The target was a group 1 truncated hemoglobin from Alteromonadales, possibly a single domain of the protein.

Target sequence: MQWPALIVLVILLTACSTSTSSSSLYEQIGGSAGTEKLVDAFIQQIGNDELILPYFTDTNVRHFRQGFINHLCDTLDGPCRYEGDNMVQIHTGMRISEADFNRVVDLLINAMNEVGIPQRVQNQILARLTPLRGDIIYL

Starting nanobody, numbered sequentially along the chain: EVQLVESGGGQVETGGSLRLSCQASGSNAGFSNYAWFRQRPGKEREFVATITSSGGRTTYGSSVKGRFTISRDNAKSTVYLQMNSLKPEDTAVYYCYAFTLTDNSWGQGTQVTVSS

This is the structural model for those sequences.
């Protein structure tokens, strides 16, 4: 008789359920603070890259940083609205090759690793950014 | 903001060495990444070398790797480019470049001429 009461108590203790709520990619990378950390790591990656730094040296770094933070926030379903120049307008005349684009993607991946973004989340971020490739290369 | 002044340029014979200096000043000088670029006659400006704000990572252009060394001395707020085994094709104006997360700056450049 005492054994059935212990089994019932154990069953009650195992009735804990966790509510899983869907969160945006923006929230998954840490919202505003996490997005800033990612962009700052990405800028450091660019600053140490032989192939990409030359594209960056004529860029206003403050404006690039603010623009990319806002662009990621919008792209990753954050509360922001990117209203800056589109990718075609930004990259026209830069003559970015496919190899250069792939290098920039590698630098972004390195930045995501540095700030501790899990691989599954990184893959989702890259999937959101992939459609922009055609608006960047060979312009 | 960072202000940059290059020095140490001049004439040198093929196979010789020069050391360029870039004196940095301003509130962000210790937090800046630094690079050297050069512009050869009739060419676009090209990457030479970069050094992180920590000094722990350096990167070199393929045409100078193994011959040039970038370094920094934070006590003197100075960035160096040691150029060894110089060739006529190293003749250029050399520019110091600094950037932080919010700003970037160029020096005015120093001429290096490598004679045959």
């Amino acid at each position: 008789m005492q054994w059935p009461a212990l089994i019932v108590l154990v069953i009650l203790l195992t009735a804990c359920s966790t509510s899983t709520s869907s969160s945006s990619l923006y929230e998954q990378i840490g919202g505003s603070a996490g997005t800033e950390k990612l962009v700052d790591a990405f800028i450091q990656q660019i600053g140490n890259d032989e192939l990409i730094l030359p594209y960056f040296t004529d860029t206003n770094v403050r404006h690039f940083r603010q623009g990319f933070i806002n662009h990621l926030c919008d792209t990753l379903d954050g509360p922001c609205r990117y209203e800056g120049d589109n990718m075609v307008q930004i990259h026209t005349g830069m003559r970015i090759s496919e190899a250069d684009f792939n290098r920039v993607v590698d630098l972004l991946i390195n930045a995501m690793n540095e700030v501790g973004i899990p691989q599954r989340v990184q893959n989702q971020i890259l999937a959101r950014l992939t459609p922009l490739r055609g608006d960047i290369i060979y312009l | 903001e960072v202000q940059l002044v290059e020095s140490g340029g001049g004439q040198v014979e093929t196979g010789g060495s020069l050391r360029l200096s870039c004196q940095a000043s301003g509130s962000n000088a210790g937090f800046s990444n630094y690079a050297w670029f050069r512009q050869r006659p009739g060419k676009e400006r090209e990457f030479v070398a970069t050094i992180t704000s920590s000094g722990g990572r350096t990167t070199y252009g393929s045409s100078v790797k193994g011959r040039f060394t970038i370094s920094r001395d934070n006590a003197k707020s100075t960035v160096y480019l040691q150029m060894n085994s110089l060739k006529p094709e190293d003749t250029a104006v050399y520019y110091c470049y600094a950037f932080t997360l919010t700003d970037n700056s160029w020096g005015q450049g120093t001429q290096v001429t490598v004679s045959s």

All structures and binding changes described here came from computational prediction, and none was measured at the bench.

## Design 1: L101H and D103Y

Swapping L101H and D103Y into CDR3 of the starting nanobody, the initial baseline, gave a large predicted loss. The binder's Leu101 had packed against Asp40, Ile43 and Gln44 on a target helix, while its Asp103 only grazed the target's Val61. The variant could not be placed reliably, so its contacts were unknown. A polar histidine may have suited that helix less well than leucine, but either swap could have been responsible.

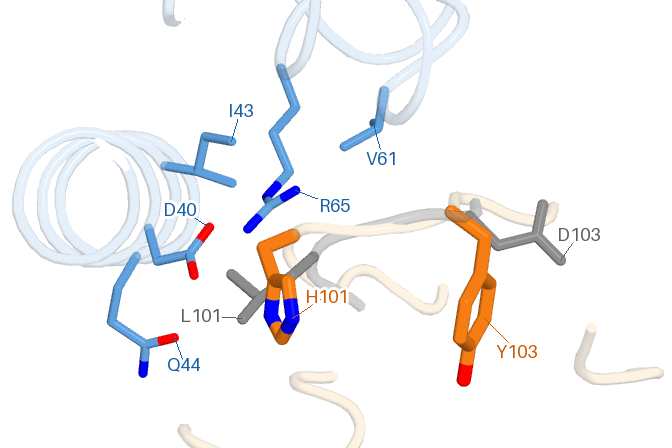
L101H and D103Y, with old side chains in gray, new ones in orange, and the target's Asp40, Ile43, Gln44, Val61 and Arg65 in blue. In every panel, a dashed line is a polar contact in that particular model; the description keeps to bonds found in a majority of the models.

## Design 2: D103F

D103F alone produced a large predicted loss. The binder's Asp103 had made only marginal contact with the target's Val61, yet a phenylalanine there left the complex without a dependable model. The old contact did not explain so large an effect. The small size or negative charge of aspartate may have mattered, perhaps to the shape of CDR3.

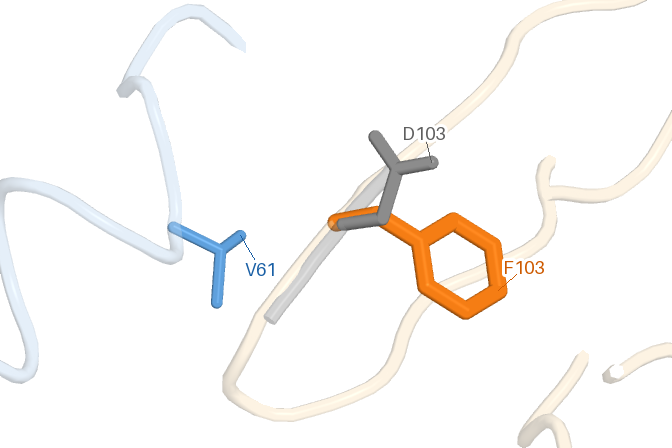
D103F laid onto the baseline pose, with the target's Val61.

## Design 3: T50I and L101F

Pairing T50I in CDR2 with L101F in CDR3 led to a large predicted loss. The binder's Thr50 had hydrogen-bonded to the backbone of the target's Gly47 and packed against its Asn48. Isoleucine lacks the hydroxyl for such a bond, and a rigid ring at binder position 101 may have fitted the target's Asp40, Ile43 and Gln44 poorly. No convincing binding arrangement emerged, and the two effects could not be separated.

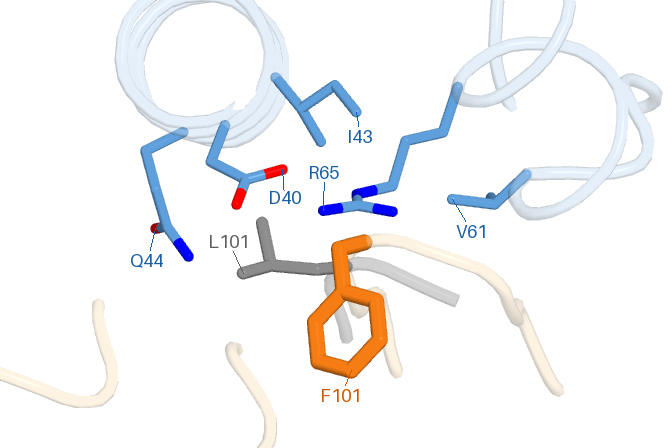
L101F laid onto the baseline pose, with the target's Asp40, Ile43, Gln44, Val61 and Arg65.

## Design 4: N33L and N104H

With N33L and N104H, the predicted loss was large. The binder's Asn33, in CDR1, had hydrogen-bonded to the target's Gln44. Its Asn104, in CDR3, had bonded to the backbone of the target's Thr57 and Thr59 and packed against Val61. Leucine has no polar side-chain group, and histidine presents its nitrogens differently from an amide, so either swap could have broken these bonds. The new pose was too uncertain to check.

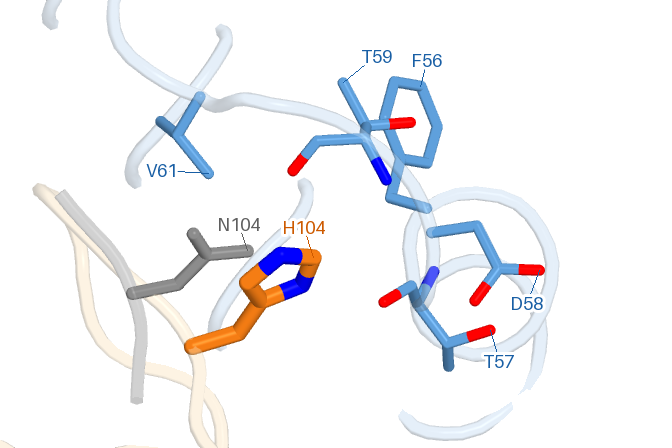
N104H beside the target's Phe56, Thr57, Asp58, Thr59 and Val61.

## Design 5: T50L and D103Y

T50L together with D103Y also brought a large predicted loss. Leucine removed the hydroxyl of the binder's Thr50, beside the target's Gly47, and tyrosine put a ring in place of the binder's Asp103. The position of the nanobody was again unresolved. Since a ring at 103 had been costly on its own, this result said little about position 50.

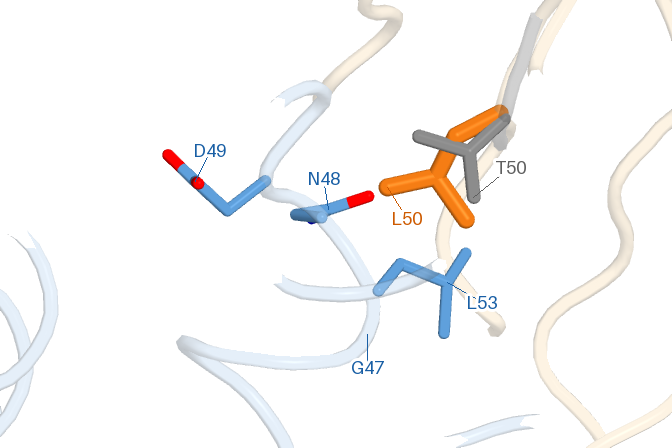
T50L laid onto the baseline pose, with the target's Gly47, Asn48, Asp49 and Leu53.

## Design 6: D103R

The single swap D103R resulted in a large predicted loss. It replaced the binder's short acid, at the edge of the target's Val61, with a long cation, and no trustworthy pose was found. Repulsion from the target's nearby Arg62 was possible, but would not account for the neutral phenylalanine. Every replacement tried here both added bulk and removed the negative charge, so either remained a plausible cause.

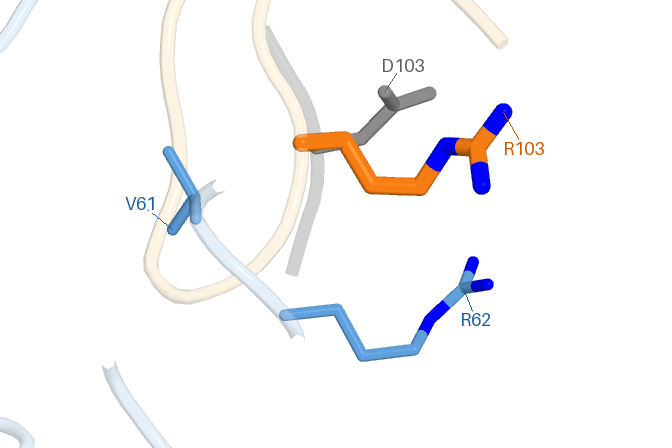
D103R laid onto the baseline pose, with the target's Val61 and Arg62.

## Design 7: D103R and N104G

A design carrying D103R and N104G showed a large predicted loss. Glycine removed the binder amide that had reached the backbone of the target's Thr57 and Thr59, and the complex could not be modelled with confidence. Any flexibility it added did not make up for the arginine, and its own cost could not be judged.

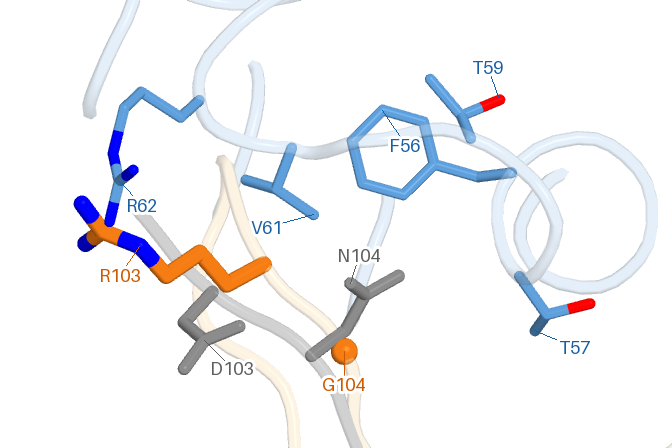
N104G and D103R laid onto the baseline pose, with the target's Phe56, Thr57, Thr59, Val61 and Arg62.

## Design 8: S32D

S32D, in CDR1, gave a predicted loss. The binder's Ser32 had no consistent contact with the target, and the aspartate variant had no reliable pose, so the contacts offered no explanation. The added charge may have disturbed the loop that carried the neighbouring Asn33.

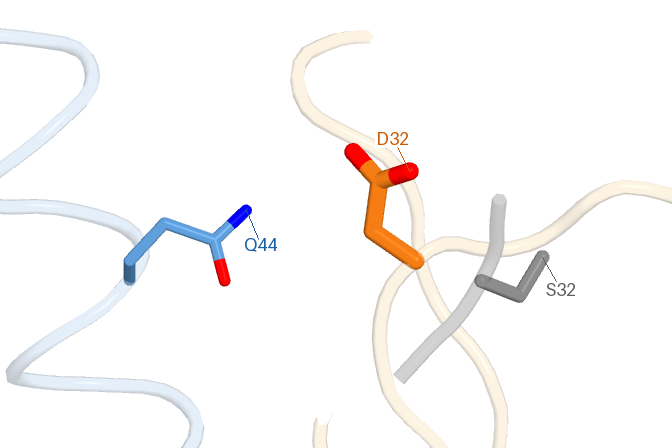
S32D with the target's Gln44.

## Design 9: F99I and T100S

F99I and T100S, both in CDR3, delivered a predicted gain and became the new baseline. The binder's Phe99 had rested on the target's Ile43 and Gly47, whereas Ile99 packed against Val61. Ser100, like the threonine before it, touched the target only lightly.

Elsewhere, the binder's Thr52 and Arg57 came to pack on the target's Asn48. Its Phe47 lost contact with the target's Leu53, and its Ser62 lost a backbone hydrogen bond to Glu50. A smaller aliphatic side chain at 99 may have let the nanobody settle differently, though neither swap was tested alone.

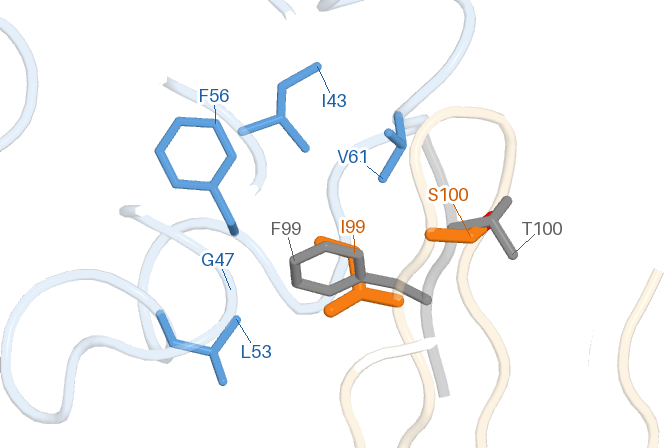
F99I and T100S with the target's Ile43, Gly47, Leu53, Phe56 and Val61.

## Design 10: I51L and L101W

Adding I51L and L101W to the new baseline caused a large predicted loss. The binder's Trp101 kept the contact with the target's Asp40 but gave up Ile43 and Gln44. In CDR2, Leu51 lost the faint contact that isoleucine had made with the target's Asn48, and in CDR3, Asn104 no longer bonded to the target's Thr57 backbone.

New contacts did not compensate, including a salt bridge from the binder's Asp103 to the target's Arg62 and a hydrogen bond from its Trp106 to the target's Thr57 backbone. All three rings tried at 101 had accompanied large losses, suggesting a site shaped for leucine, although each came with a second swap.

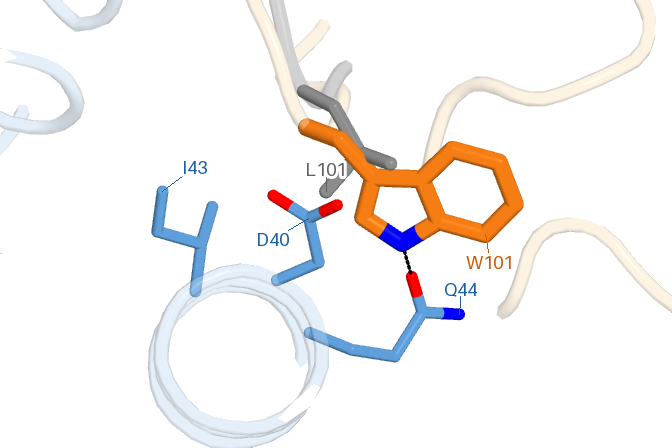
L101W against the target's Asp40, Ile43 and Gln44.

## Design 11: N104Q

Lengthening the binder's amide with N104Q led to a predicted loss. Gln104 still packed on the target's Val61 and bonded to the backbone of its Thr59, but traded the Thr57 backbone for that of Val61. The binder's Arg57 also came away from the target's Asn48. Because the amide chemistry was unchanged, the reach of asparagine probably suited this target loop better.

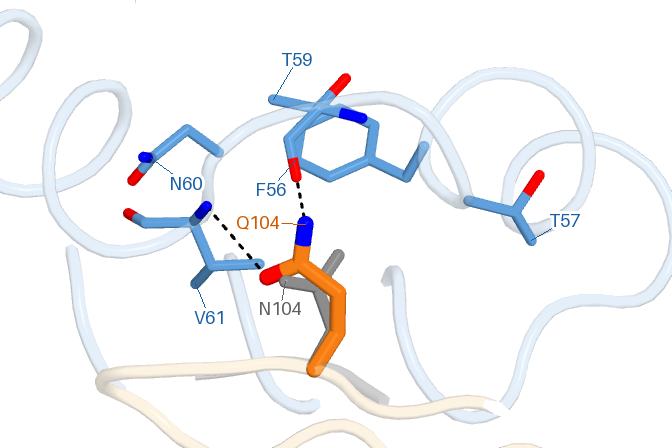
N104Q beside the target's Phe56, Thr57, Thr59, Asn60 and Val61.

## Design 12: A35T and I99M

A35T with I99M left predicted binding essentially unchanged, and neither was kept. The binder's Thr35, in CDR1, packed on the target's Leu53, which alanine had only brushed, and Met99 reached the target's Gly47 as well as Val61. However, the binder's Tyr97 left Leu53, and its Thr52 and Arg57 left the target's Asn48. The new packing appeared to be offset by what was given up.

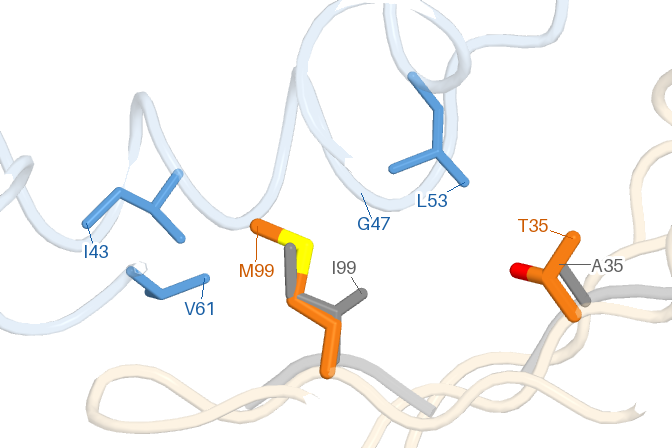
I99M and A35T with the target's Ile43, Gly47, Leu53 and Val61.

## Design 13: T52N and R57I

A predicted gain followed the CDR2 swaps T52N and R57I, and both entered the baseline. The binder's Thr52 and Arg57 had each packed on the target's Asn48. Asn52 now hydrogen-bonded to that residue through its own backbone, while Ile57 made only slight contact. The new bond may have helped, as may the removal of a long, flexible charged side chain, but the credit could not be divided.

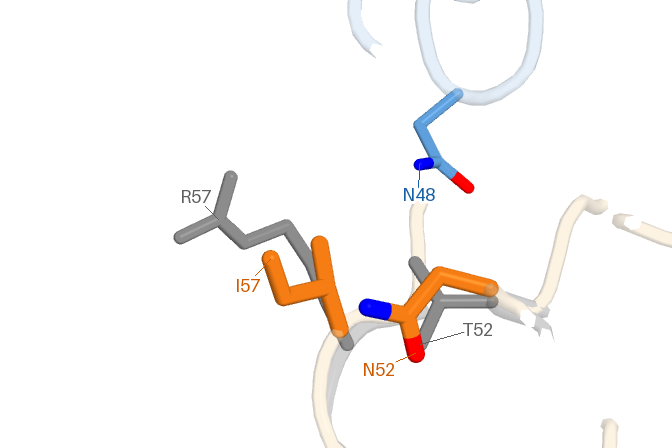
T52N and R57I around the target's Asn48.

## Design 14: N33T and S100Q

N33T and S100Q together came out as a predicted loss. The binder's Thr33 packed on the target's Gly47 instead of hydrogen-bonding to Gln44, while Gln100 stayed as peripheral as serine had been. The binder's Thr50 regained its bond to the target's Gly47 backbone, and Ile99 picked up the target's Ile43.

Against that, the binder's Asn52 lost its bond to the target's Asn48, Leu101 slipped off Ile43, and Asn104 lost the Thr57 backbone. The changes suggested a shift across the interface that could not be assigned to either swap.

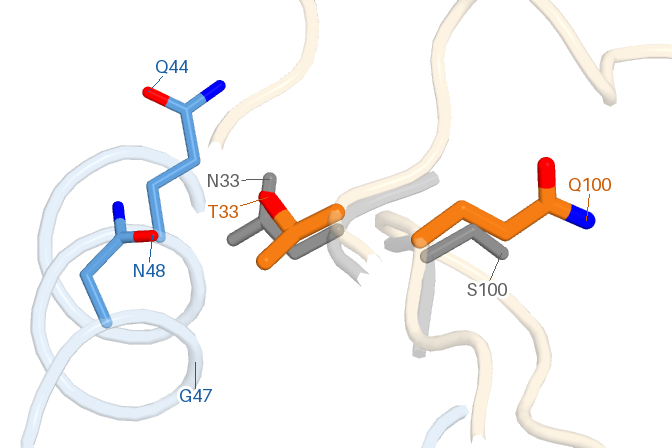
N33T and S100Q with the target's Gln44, Gly47 and Asn48.

## Design 15: I99L

I99L on its own yielded a predicted gain and was carried into the baseline. The binder's Leu99 kept the packing on the target's Val61 and extended it to Phe56. Leucine is the same size as isoleucine but branches farther from the backbone, which probably helped it reach this hydrophobic patch.

The binder's Thr50 also bonded to the target's Gly47 backbone. The gain came despite the binder's Asn52 losing its bond to the target's Asn48, its Thr59 leaving Glu50, and its Tyr97 leaving Leu53.

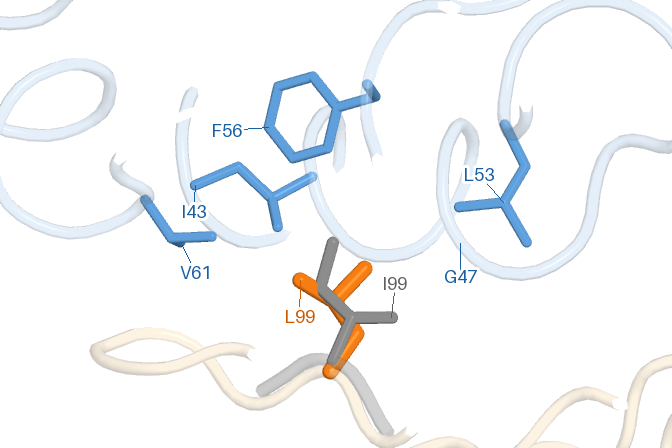
I99L among the target's Ile43, Gly47, Leu53, Phe56 and Val61.

## Design 16: T59S and Y97L

Combining T59S in CDR2 with Y97L in CDR3 produced a large predicted loss. The binder's Thr59 had hydrogen-bonded to the backbone of the target's Asn48, but Ser59 merely skimmed Asn48 and Glu50 despite keeping a hydroxyl. Leu97 still packed on the target's Thr57, while Leu99 lost the target's Phe56. The threonine methyl may have oriented the hydroxyl, and the tyrosine ring may have supported Leu99, though neither idea was tested separately.

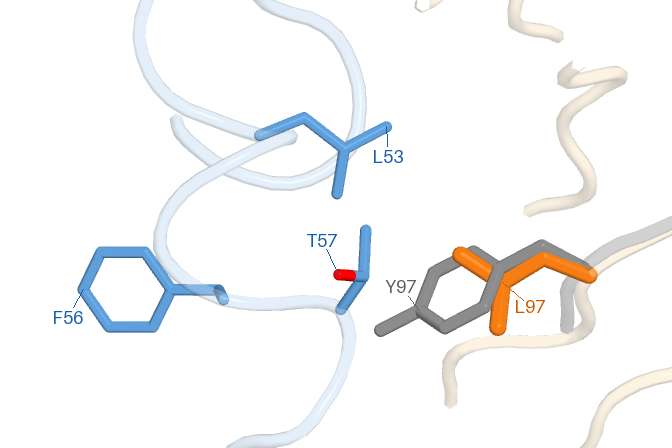
Y97L with the target's Leu53, Phe56 and Thr57.

## The final design and what the predictions favored

Design 15 was the best overall. It carried T52N, R57I, F99L and T100S, and showed a large predicted gain over the starting nanobody, with a confidently modelled interface.

Final sequence: EVQLVESGGGQVETGGSLRLSCQASGSNAGFSNYAWFRQRPGKEREFVATINSSGGITTYGSSVKGRFTISRDNAKSTVYLQMNSLKPEDTAVYYCYALSLTDNSWGQGTQVTVSS

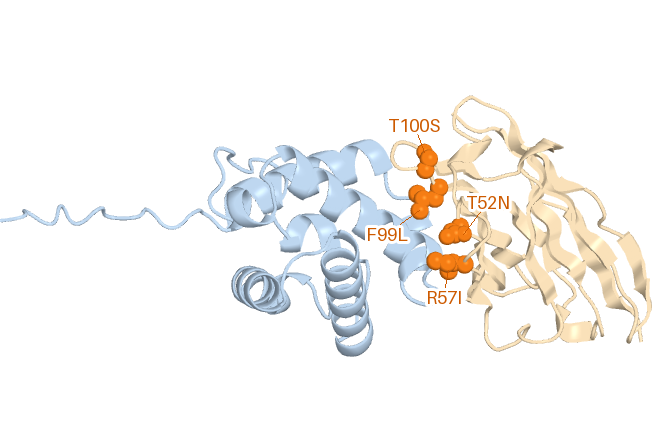
The final complex, with the target in pale blue, the binder in pale orange and the side chains that differ from the start as orange spheres.

The predictions favored aliphatic packing from CDR3, with the binder's Leu99 on the target's Phe56 and Val61 and its Leu101 along Asp40, Ile43 and Gln44. Binder aromatics covered the adjoining surface: Phe37 lay on the target's Leu53, Pro54 and Thr57, Phe47 on Glu50 and Leu53, and Tyr97 and Trp106 on Thr57, with Trp106 also hydrogen-bonding to Asp58. Of these aromatics, only Tyr97 was varied.

Exposed target backbone was best served by short polar side chains. The binder's Thr50 bonded to the target's Gly47, its Thr59 to Asn48, and its Asn104 to the target's Thr57 and Thr59. Asn52, Ile57 and Ser100 were worth keeping in the binder, though each arrived as part of a pair.

The clearest things to avoid in the binder were a bulky, non-acidic replacement for Asp103, a longer amide at 104 and an aspartate at 32. With less certainty, because the swaps were paired, the predictions also disfavored rings at 101, purely hydrophobic side chains at 50, and replacing Asn33, Thr59 or Tyr97.